# Tuning a minibinder against an actinomycete rhodanese-related sulfurtransferase

The most distinctive residue of this site was a target isoleucine, set on a helix where two binder helices closed around it. The target was a rhodanese-related sulfurtransferase from Actinomycetes, and the binder an 81-residue minibinder. All structures and changes in binding here were computed; none was measured.

Target sequence: MSDELPTIGRDELSDDAVILDVRADDQWSAGHAPGAVHIPFERLQARLIDLPTTPGPLPVTCGGGTKAGRAVAILRENGVDAVEIKGGMRGWKADGRPLVS

Starting binder: DRPTISRYTNKYMKMFEDAVGPLVDDEFLRIARRKVRTKIEHIVAAQKRTGMSDEELARRVRRDILRLLAMLYNIYLVQNQ

Folding the sequences together gives this model.
Amino acid sequence: MSDELPTIGRDELSDDAVILDVRADDQWSAGHAPGAVHIPFERLQARLIDLPTTPGPLPVTCGGGTKAGRAVAILRENGVDAVEIKGGMRGWKADGRPLVS
Amino acid sequence: DRPTISRYTNKYMKMFEDAVGPLVDDEFLRIARRKVRTKIEHIVAAQKRTGMSDEELARRVRRDILRLLAMLYNIYLVQNQ
């Protein structure tokens, strides 16, 4: 049975799209997407009120491991419509997309 | 437009504050108002792009804002137990 959580391709997001970045503080400080809002994964459950408001489902990224999918699961359990950004920040950087710090 | 966005924001925030105001703090209400306004801005922008009628706009605002307010109140209850 497929248990895949919903995803969005990086090509569906503008460079300045509002997204949630759940990476650790050091990864965030080293460079992040221009429209990103930072909530480290371990703080996510406690900081749900700080989530950005987006036109559609909230896009979520991590470094490229499992945290973004796990974050999407937590968000959806709490009624937040969220999707995982395929390839994470590793993919964003590989695409040559803009970064700010 | 700004008057339409403000009118809807005030309408739904008055309803929300009347219903839950004694049960929540002022900071939460300020946050909720900001999020409601932002969501309405998104829906009005969609109306401009798609040409949806004012009647359809009103229905979409009601649906989406009531869902948003329900979610925010649930977050408040969970985080302030």
């Amino acid at each position: 049975m497929s248990d895949e959580l919903p995803t969005i391709g990086r090509d569906e997001l503008s460079d300045d799209a509002v997204i949630l970045d759940v990476r650790a503080d050091d990864q965030w400080s080293a460079g992040h997407a221009p429209g990103a809002v930072h909530i480290p994964f371990e703080r996510l459950q406690a900081r749900l009120i700080d989530l950005p408001t987006t036109p559609g489902p909230l896009p979520v990224t991590c470094g490229g491991g499992t945290k973004a999918g796990r974050a999407v699961a937590i968000l959806r359990e709490n009624g937040v419509d969220a999707v995982e950004i395929k390839g994470g920040m590793r993919g964003w950087k590989a695409d040559g997309r803009p970064l700010v710090s | 437009d700004r008057p339409t966005i403000s009118r809807y924001t005030n309408k739904y925030m008055k309803m929300f504050e009347d219903a839950v105001g004694p049960l929540v703090d002022d900071e939460f209400l300020r946050i909720a108002r900001r999020k409601v306004r932002t969501k309405i801005e998104h829906i009005v922008a969609a109306q401009k792009r798609t040409g949806m009628s004012d009647e359809e706009l009103a229905r979409r605002v009601r649906r989406d804002i009531l869902r948003l307010l329900a979610m925010l109140y649930n977050i408040y209850l969970v985080q302030n137990q």

That isoleucine was target Ile49. Binder helix 2 ran past it toward the target's Thr53–Pro55 loop, while helix 3 reached from target Gln45 and Ala46 to a second loop at Gly79 and Val80. Every replacement below was made in the binder, on the best version so far, called the working design.

## 1. p.His42Met + p.Ile75Met

Binder His42 rested against target Thr54 and Pro55, and binder Ile75 against target Leu48 and Ile49. With both methionines engineered in, the target was predicted to find the binder a far looser partner. No reliable pose emerged, leaving it unclear which replacement was responsible.

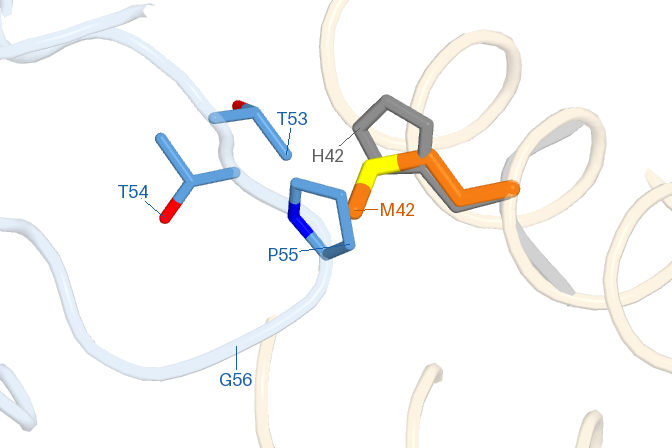
p.His42Met overlaid on the earlier pose near target Thr53–Gly56, with the old side chain gray, the new one orange and target residues blue. Throughout, dashed lines are the polar contacts of just the one model drawn; the description keeps to bonds found in a majority of the models.

## 2. p.Phe28Ile + p.Thr38Tyr

On helix 2, binder Phe28 covered target Ile49 and binder Thr38 met target Thr53. This variant was expected to bind far less tightly than the working design. Its placement was uncertain, but losing one ring may have uncovered the isoleucine, or adding another may have crowded the loop.

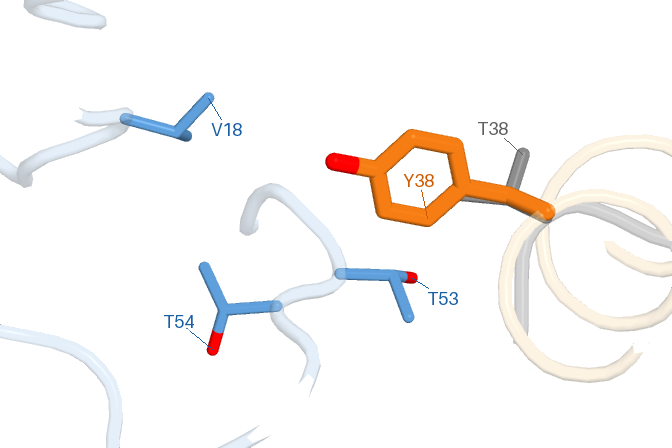
p.Thr38Tyr with target Val18, Thr53 and Thr54.

## 3. p.Met71Ser + p.Leu72Ile

On helix 3, binder Met71 lay against target Gly79 and Val80, while binder Leu72 grazed target Ile49. The prediction marked the pair as strongly affinity-lowering. No dependable contacts could be read, although serine was plausibly too short to reach the loop.

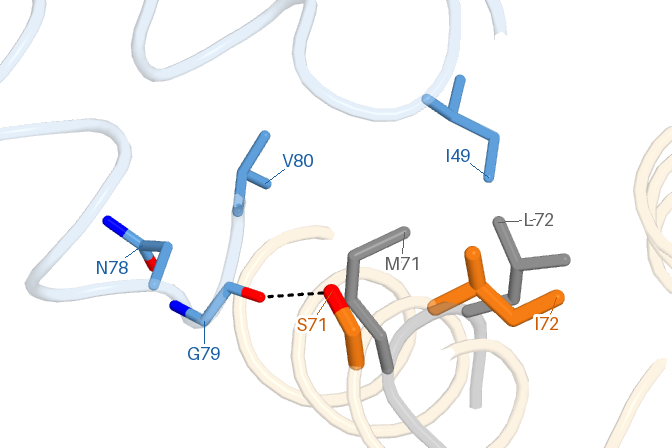
p.Met71Ser + p.Leu72Ile with target Ile49, Gly79 and Val80.

## 4. p.His42Met + p.Arg67Lys

Binder His42 touched target Thr54 and Pro55, whereas binder Arg67 had no steady partner. Were the binder to take on both replacements, the modelled result would be improved binding, so this became the working design.

Met42 kept the loop contacts and added target Thr53, and Lys67 formed a salt bridge with target Asp81. Either could explain the gain. Since Met42 was tolerated here, p.Ile75Met became the likelier problem in variant 1.

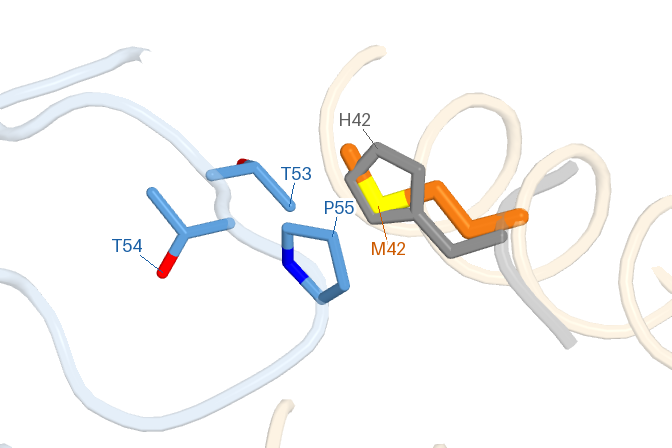
p.His42Met with target Thr53, Thr54 and Pro55.

## 5. p.Met71Ile + p.Leu72Met

Binder Met71 contacted target Gly79 and Val80, and binder Leu72 skimmed target Ile49. With this pair built in, the binder was predicted to be a much looser partner. The model settled on no clear pose. Both positions stayed hydrophobic, suggesting that shape and reach mattered too.

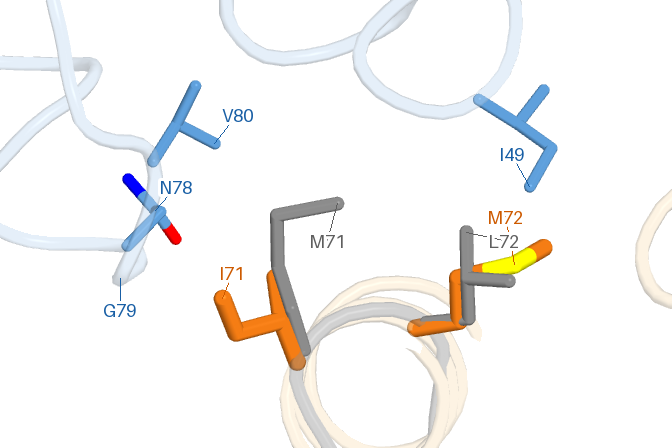
p.Met71Ile + p.Leu72Met overlaid on the earlier pose near target Ile49, Gly79 and Val80.

## 6. p.Met71Gln + p.Ile75Gln

Between them, binder Met71 and Ile75 covered target Gly79, Val80, Leu48 and Ile49. The variant was expected to bind much more weakly than the working design. It could not be placed reliably; burying polar amides against this greasy patch was probably costly.

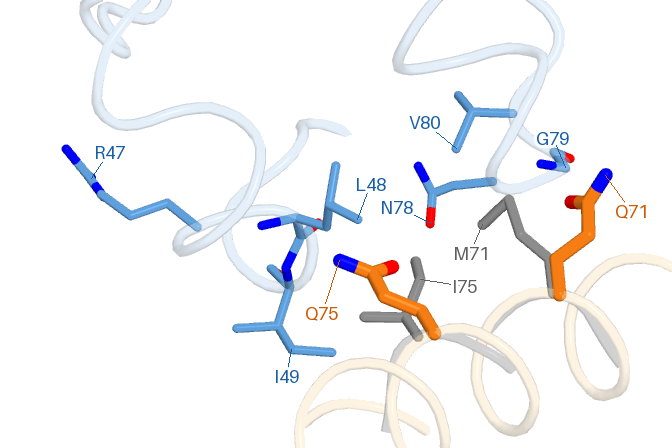
p.Met71Gln + p.Ile75Gln overlaid on the earlier pose near target Leu48, Ile49 and Val80.

## 7. p.Lys39Arg + p.Leu72Lys

Binder Lys39 lay along target Thr53 and hydrogen-bonded to the backbone of Thr54 and Pro55, while binder Leu72 brushed target Ile49. The computation classed the variant as sharply affinity-lowering, with no trustworthy pose. Arginine may have fitted the backbone poorly, or Lys72 may have put charge too near the hydrophobic patch.

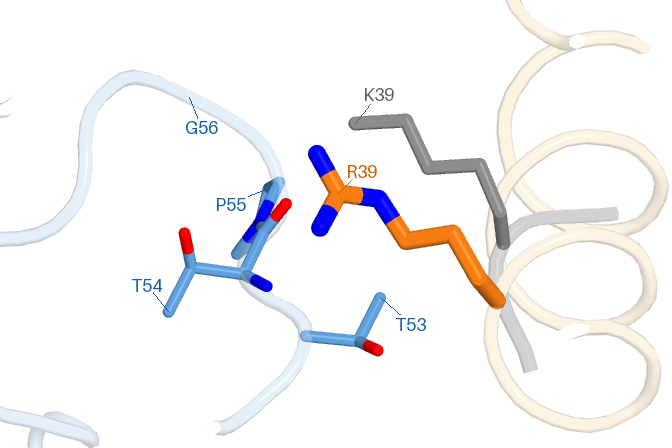
p.Lys39Arg overlaid on the earlier pose near target Thr53–Gly56.

## 8. p.Lys35Arg + p.Met71Glu

Binder Lys35 hydrogen-bonded to the backbone of target Ile49 and Leu51, and binder Met71 covered target Gly79 and Val80. Were both replaced this way, the predicted result would be a large loss of binding. The geometry was unresolved, but arginine could have disturbed those bonds, and glutamate would have brought charge onto a nonpolar contact.

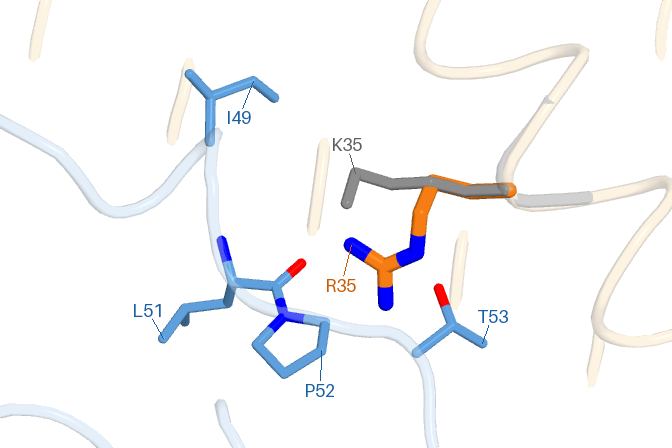
p.Lys35Arg overlaid on the earlier pose near target Ile49, Leu51 and Thr53.

## 9. p.Met71Gly + p.Leu72Val

Binder Met71 leaned on target Gly79 and Val80, with binder Leu72 at the edge of target Ile49. Given these smaller residues, the target was predicted to find a far looser partner. No convincing complex resulted. Glycine removed a packing side chain and may also have destabilized helix 3.

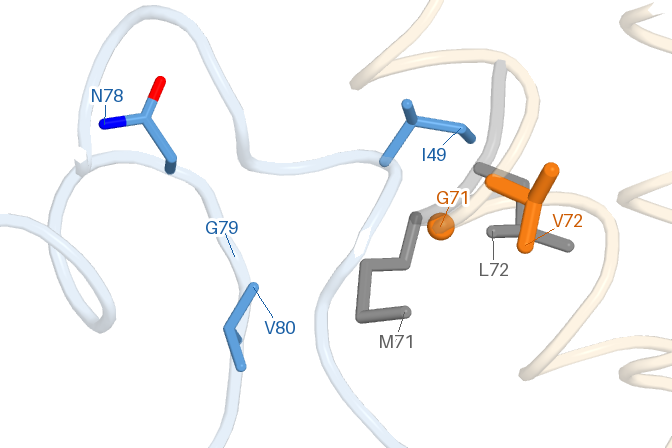
p.Met71Gly + p.Leu72Val with target Ile49, Gly79 and Val80.

## 10. p.Val78Lys + p.Gln79Leu

Near the end of helix 3, binder Val78 just reached target Gln45, and binder Gln79 hydrogen-bonded to the backbone of target Gln45 and Ala46. The variant was expected to bind about as well as the working design and was not carried forward.

Lys78 hydrogen-bonded to target Asn78, while Leu79 settled against target Ala46 and Ile49. The new contacts may simply have offset the lost backbone bonds.

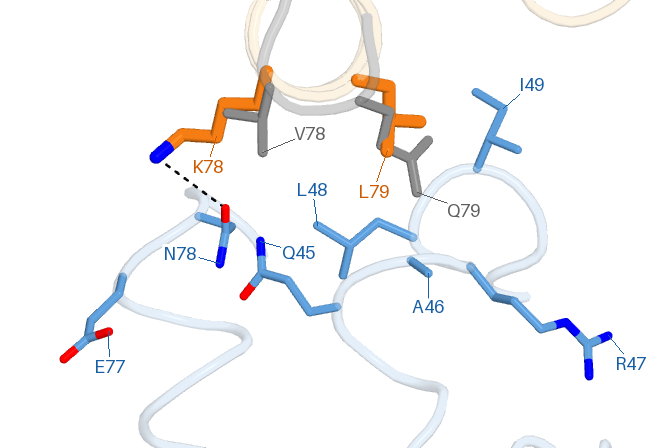
p.Val78Lys + p.Gln79Leu with target Gln45, Ala46, Ile49 and Asn78.

## 11. p.Ile75Phe + p.Gln79Leu

Binder Ile75 sat on target Leu48 and Ile49, and binder Gln79 bonded to the target backbone at Gln45 and Ala46. The prediction rated this variant roughly affinity-preserving, so the working design stayed.

Phe75 kept both contacts and added target Leu51 and Val80, while Leu79 again met target Ala46 and Ile49. The patch apparently had room for a ring, but the wider contact brought no clear gain.

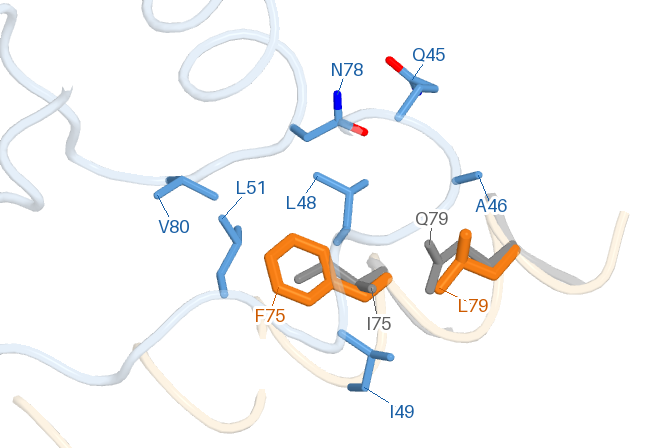
p.Ile75Phe + p.Gln79Leu with target Ala46, Leu48, Ile49, Leu51 and Val80.

## 12. p.Ile75Val + p.Val78His

Binder Ile75 engaged target Leu48 and Ile49, while binder Val78 lightly touched target Gln45. Were the binder to adopt this pair, the computed result would be a steep loss of binding. No pose was secure. Valine may have underfilled the patch, though the histidine could also have contributed.

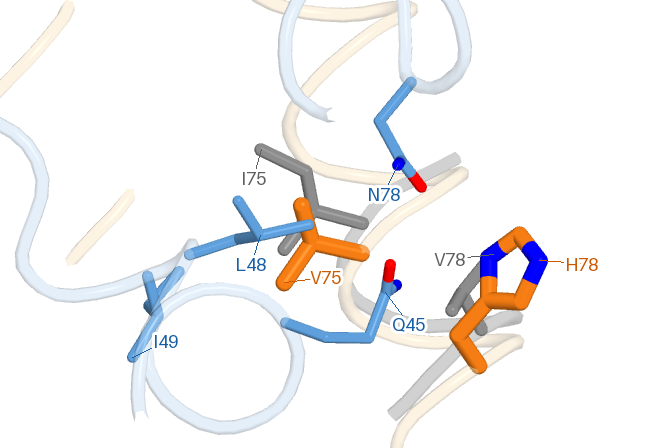
p.Ile75Val + p.Val78His with target Gln45, Leu48, Ile49 and Asn78.

## 13. p.Phe28Val + p.Lys35Val + p.Ile75Leu

All three original binder residues converged on target Ile49, Phe28 and Ile75 by packing and Lys35 by bonding to its backbone. With the trio engineered in, the binder was modelled as a much looser partner. Its position was undetermined, but valine's side chain cannot hydrogen-bond, and the packing around the isoleucine probably suffered too.

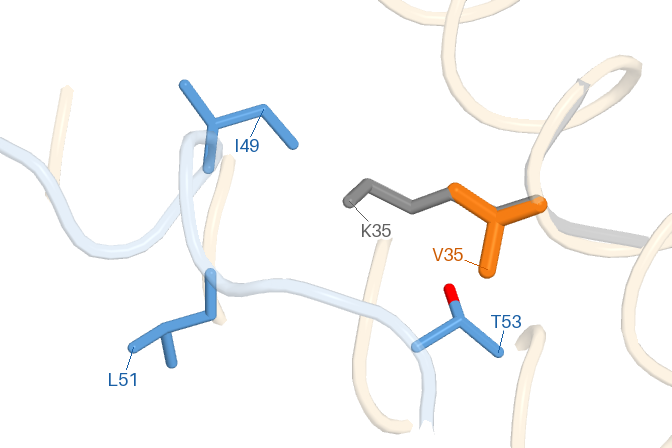
p.Lys35Val overlaid on the earlier pose near target Ile49, Leu51 and Thr53.

## 14. p.Thr38Gly + p.Lys39Arg + p.Ile75Met

Binder Thr38 and Lys39 held the target's Thr53–Pro55 loop, and binder Ile75 met target Leu48 and Ile49. This variant was expected to bind far less tightly than the working design, and it gave no credible pose. Glycine may have loosened helix 2, but both other replacements had already appeared in unfavorable variants.

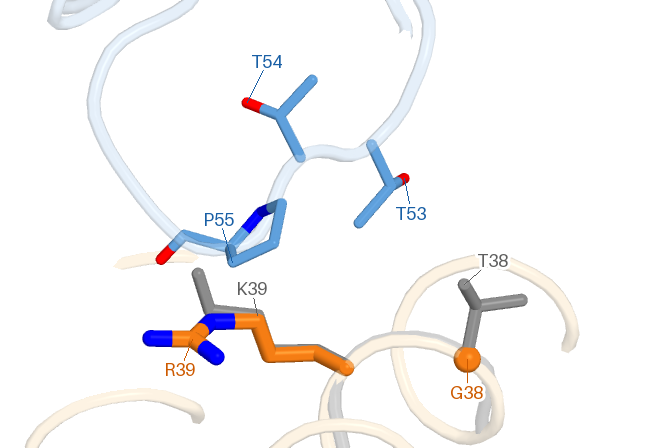
p.Thr38Gly + p.Lys39Arg overlaid on the earlier pose near target Thr53–Pro55.

## 15. p.Leu68Met + p.Gln79Leu

Binder Leu68 made no lasting target contact, and binder Gln79 bonded to the backbone of target Gln45 and Ala46. The prediction labelled the pair affinity-enhancing, and it became the working design.

Met68 grazed target Thr53 and Leu79 nestled against target Ala46 and Ile49, while binder Met71 lost touch with target Gly79. Leu79 had appeared in two neutral variants, so Met68 or the combination may have mattered, although so faint a contact hardly explained the gain.

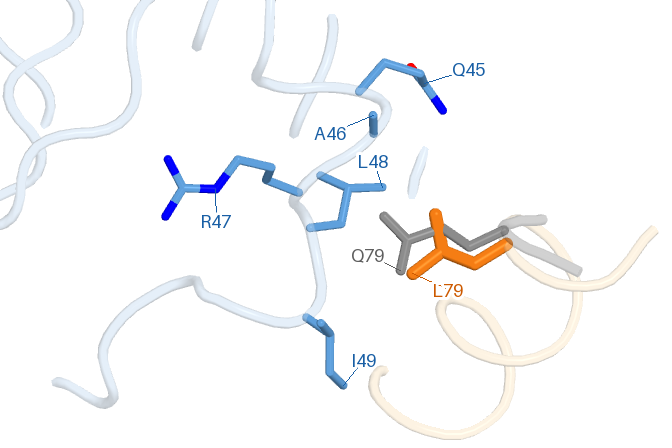
p.Gln79Leu with target Gln45–Ile49.

## 16. p.Pro3Glu + p.Met42Tyr + p.Val78Lys

Binder Pro3, in helix 1, had no steady target contact. Binder Met42 covered target Thr53–Pro55, and binder Val78 brushed target Gln45 and Asn78. Were the binder to take on all three replacements, the predicted result would be improved binding, and they were carried forward.

Tyr42 covered the same loop, Lys78 hydrogen-bonded to target Asn78, and Glu3 found no partner on the target. Binder Met71 regained target Gly79, while binder Asn74 lost its bond to the target Asn78 backbone. A ring lying against proline, the new hydrogen bond or a steadier helix 1 could each have helped.

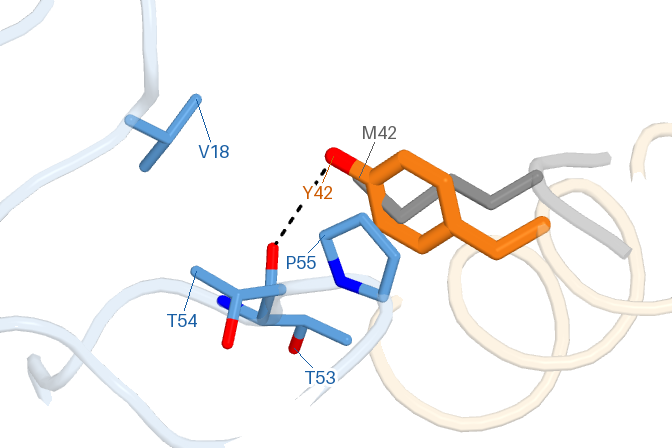
p.Met42Tyr with target Val18 and Thr53–Pro55.

## 17. p.Met68Thr + p.Ile75Asp + p.Leu79Thr

Binder Met68 skimmed target Thr53, binder Ile75 met target Leu48, and binder Leu79 covered target Ala46 and Ile49. With these polar residues installed, the target was predicted to find a far looser partner. No firm pose remained. Burying aspartate was a likely penalty, possibly compounded by the shorter threonines.

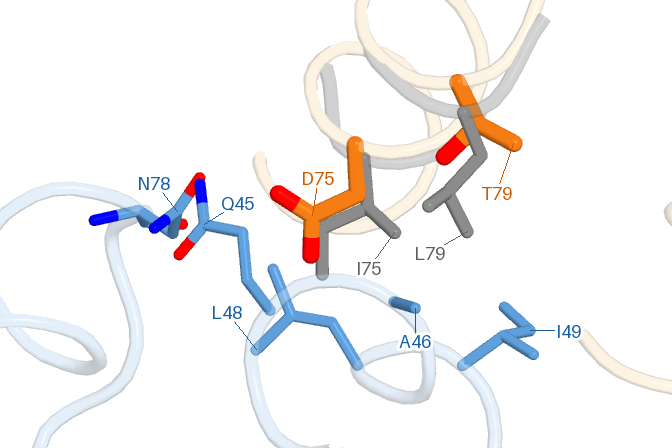
p.Ile75Asp + p.Leu79Thr overlaid on the earlier pose near target Ala46, Leu48 and Ile49.

## What this target wants from a binder

The best design was variant 16, predicted to bind far better than the start. It carried p.Pro3Glu + p.His42Tyr + p.Arg67Lys + p.Leu68Met + p.Val78Lys + p.Gln79Leu.

Final binder: DRETISRYTNKYMKMFEDAVGPLVDDEFLRIARRKVRTKIEYIVAAQKRTGMSDEELARRVRRDILKMLAMLYNIYLKLNQ

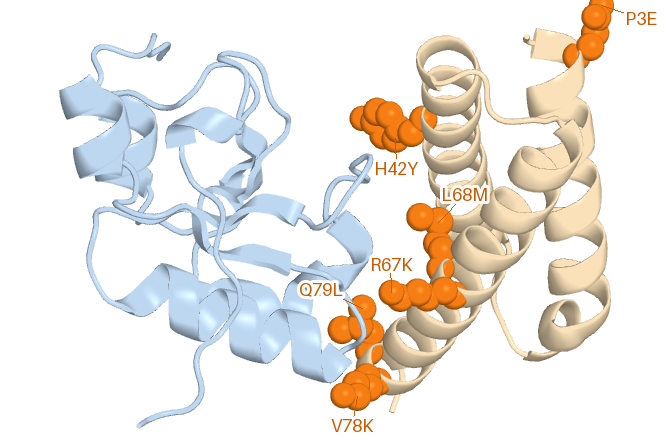
The final complex, with the target pale blue, the binder pale orange and side chains that differ from the start as orange spheres.

The predictions favored a hydrophobic center: binder Phe28, Ile31 and Leu79 around target Ile49, binder Ile75 on target Leu48, and binder Met71 on target Gly79 and Val80. Phenylalanine was also tolerated at position 75, alongside Leu79. Against the target's Thr53–Pro55 loop, the favored binders used Thr38 and a large side chain, methionine or tyrosine, at 42.

Around that center, they used four lysines. Binder Lys35 and Lys39 bonded to the target backbone, Lys67 paired with target Asp81, and Lys78 reached target Asn78.

The predictions disfavored every variant that replaced binder Phe28, Lys35, Thr38, Lys39, Met71 or Leu72, or put anything but phenylalanine in place of Ile75. Because replacements always came in groups, these warnings apply to combinations rather than to single residues. The pattern argued against shrinking the central side chains, making them polar or charged, or assuming that swaps such as lysine to arginine and isoleucine to valine would be harmless.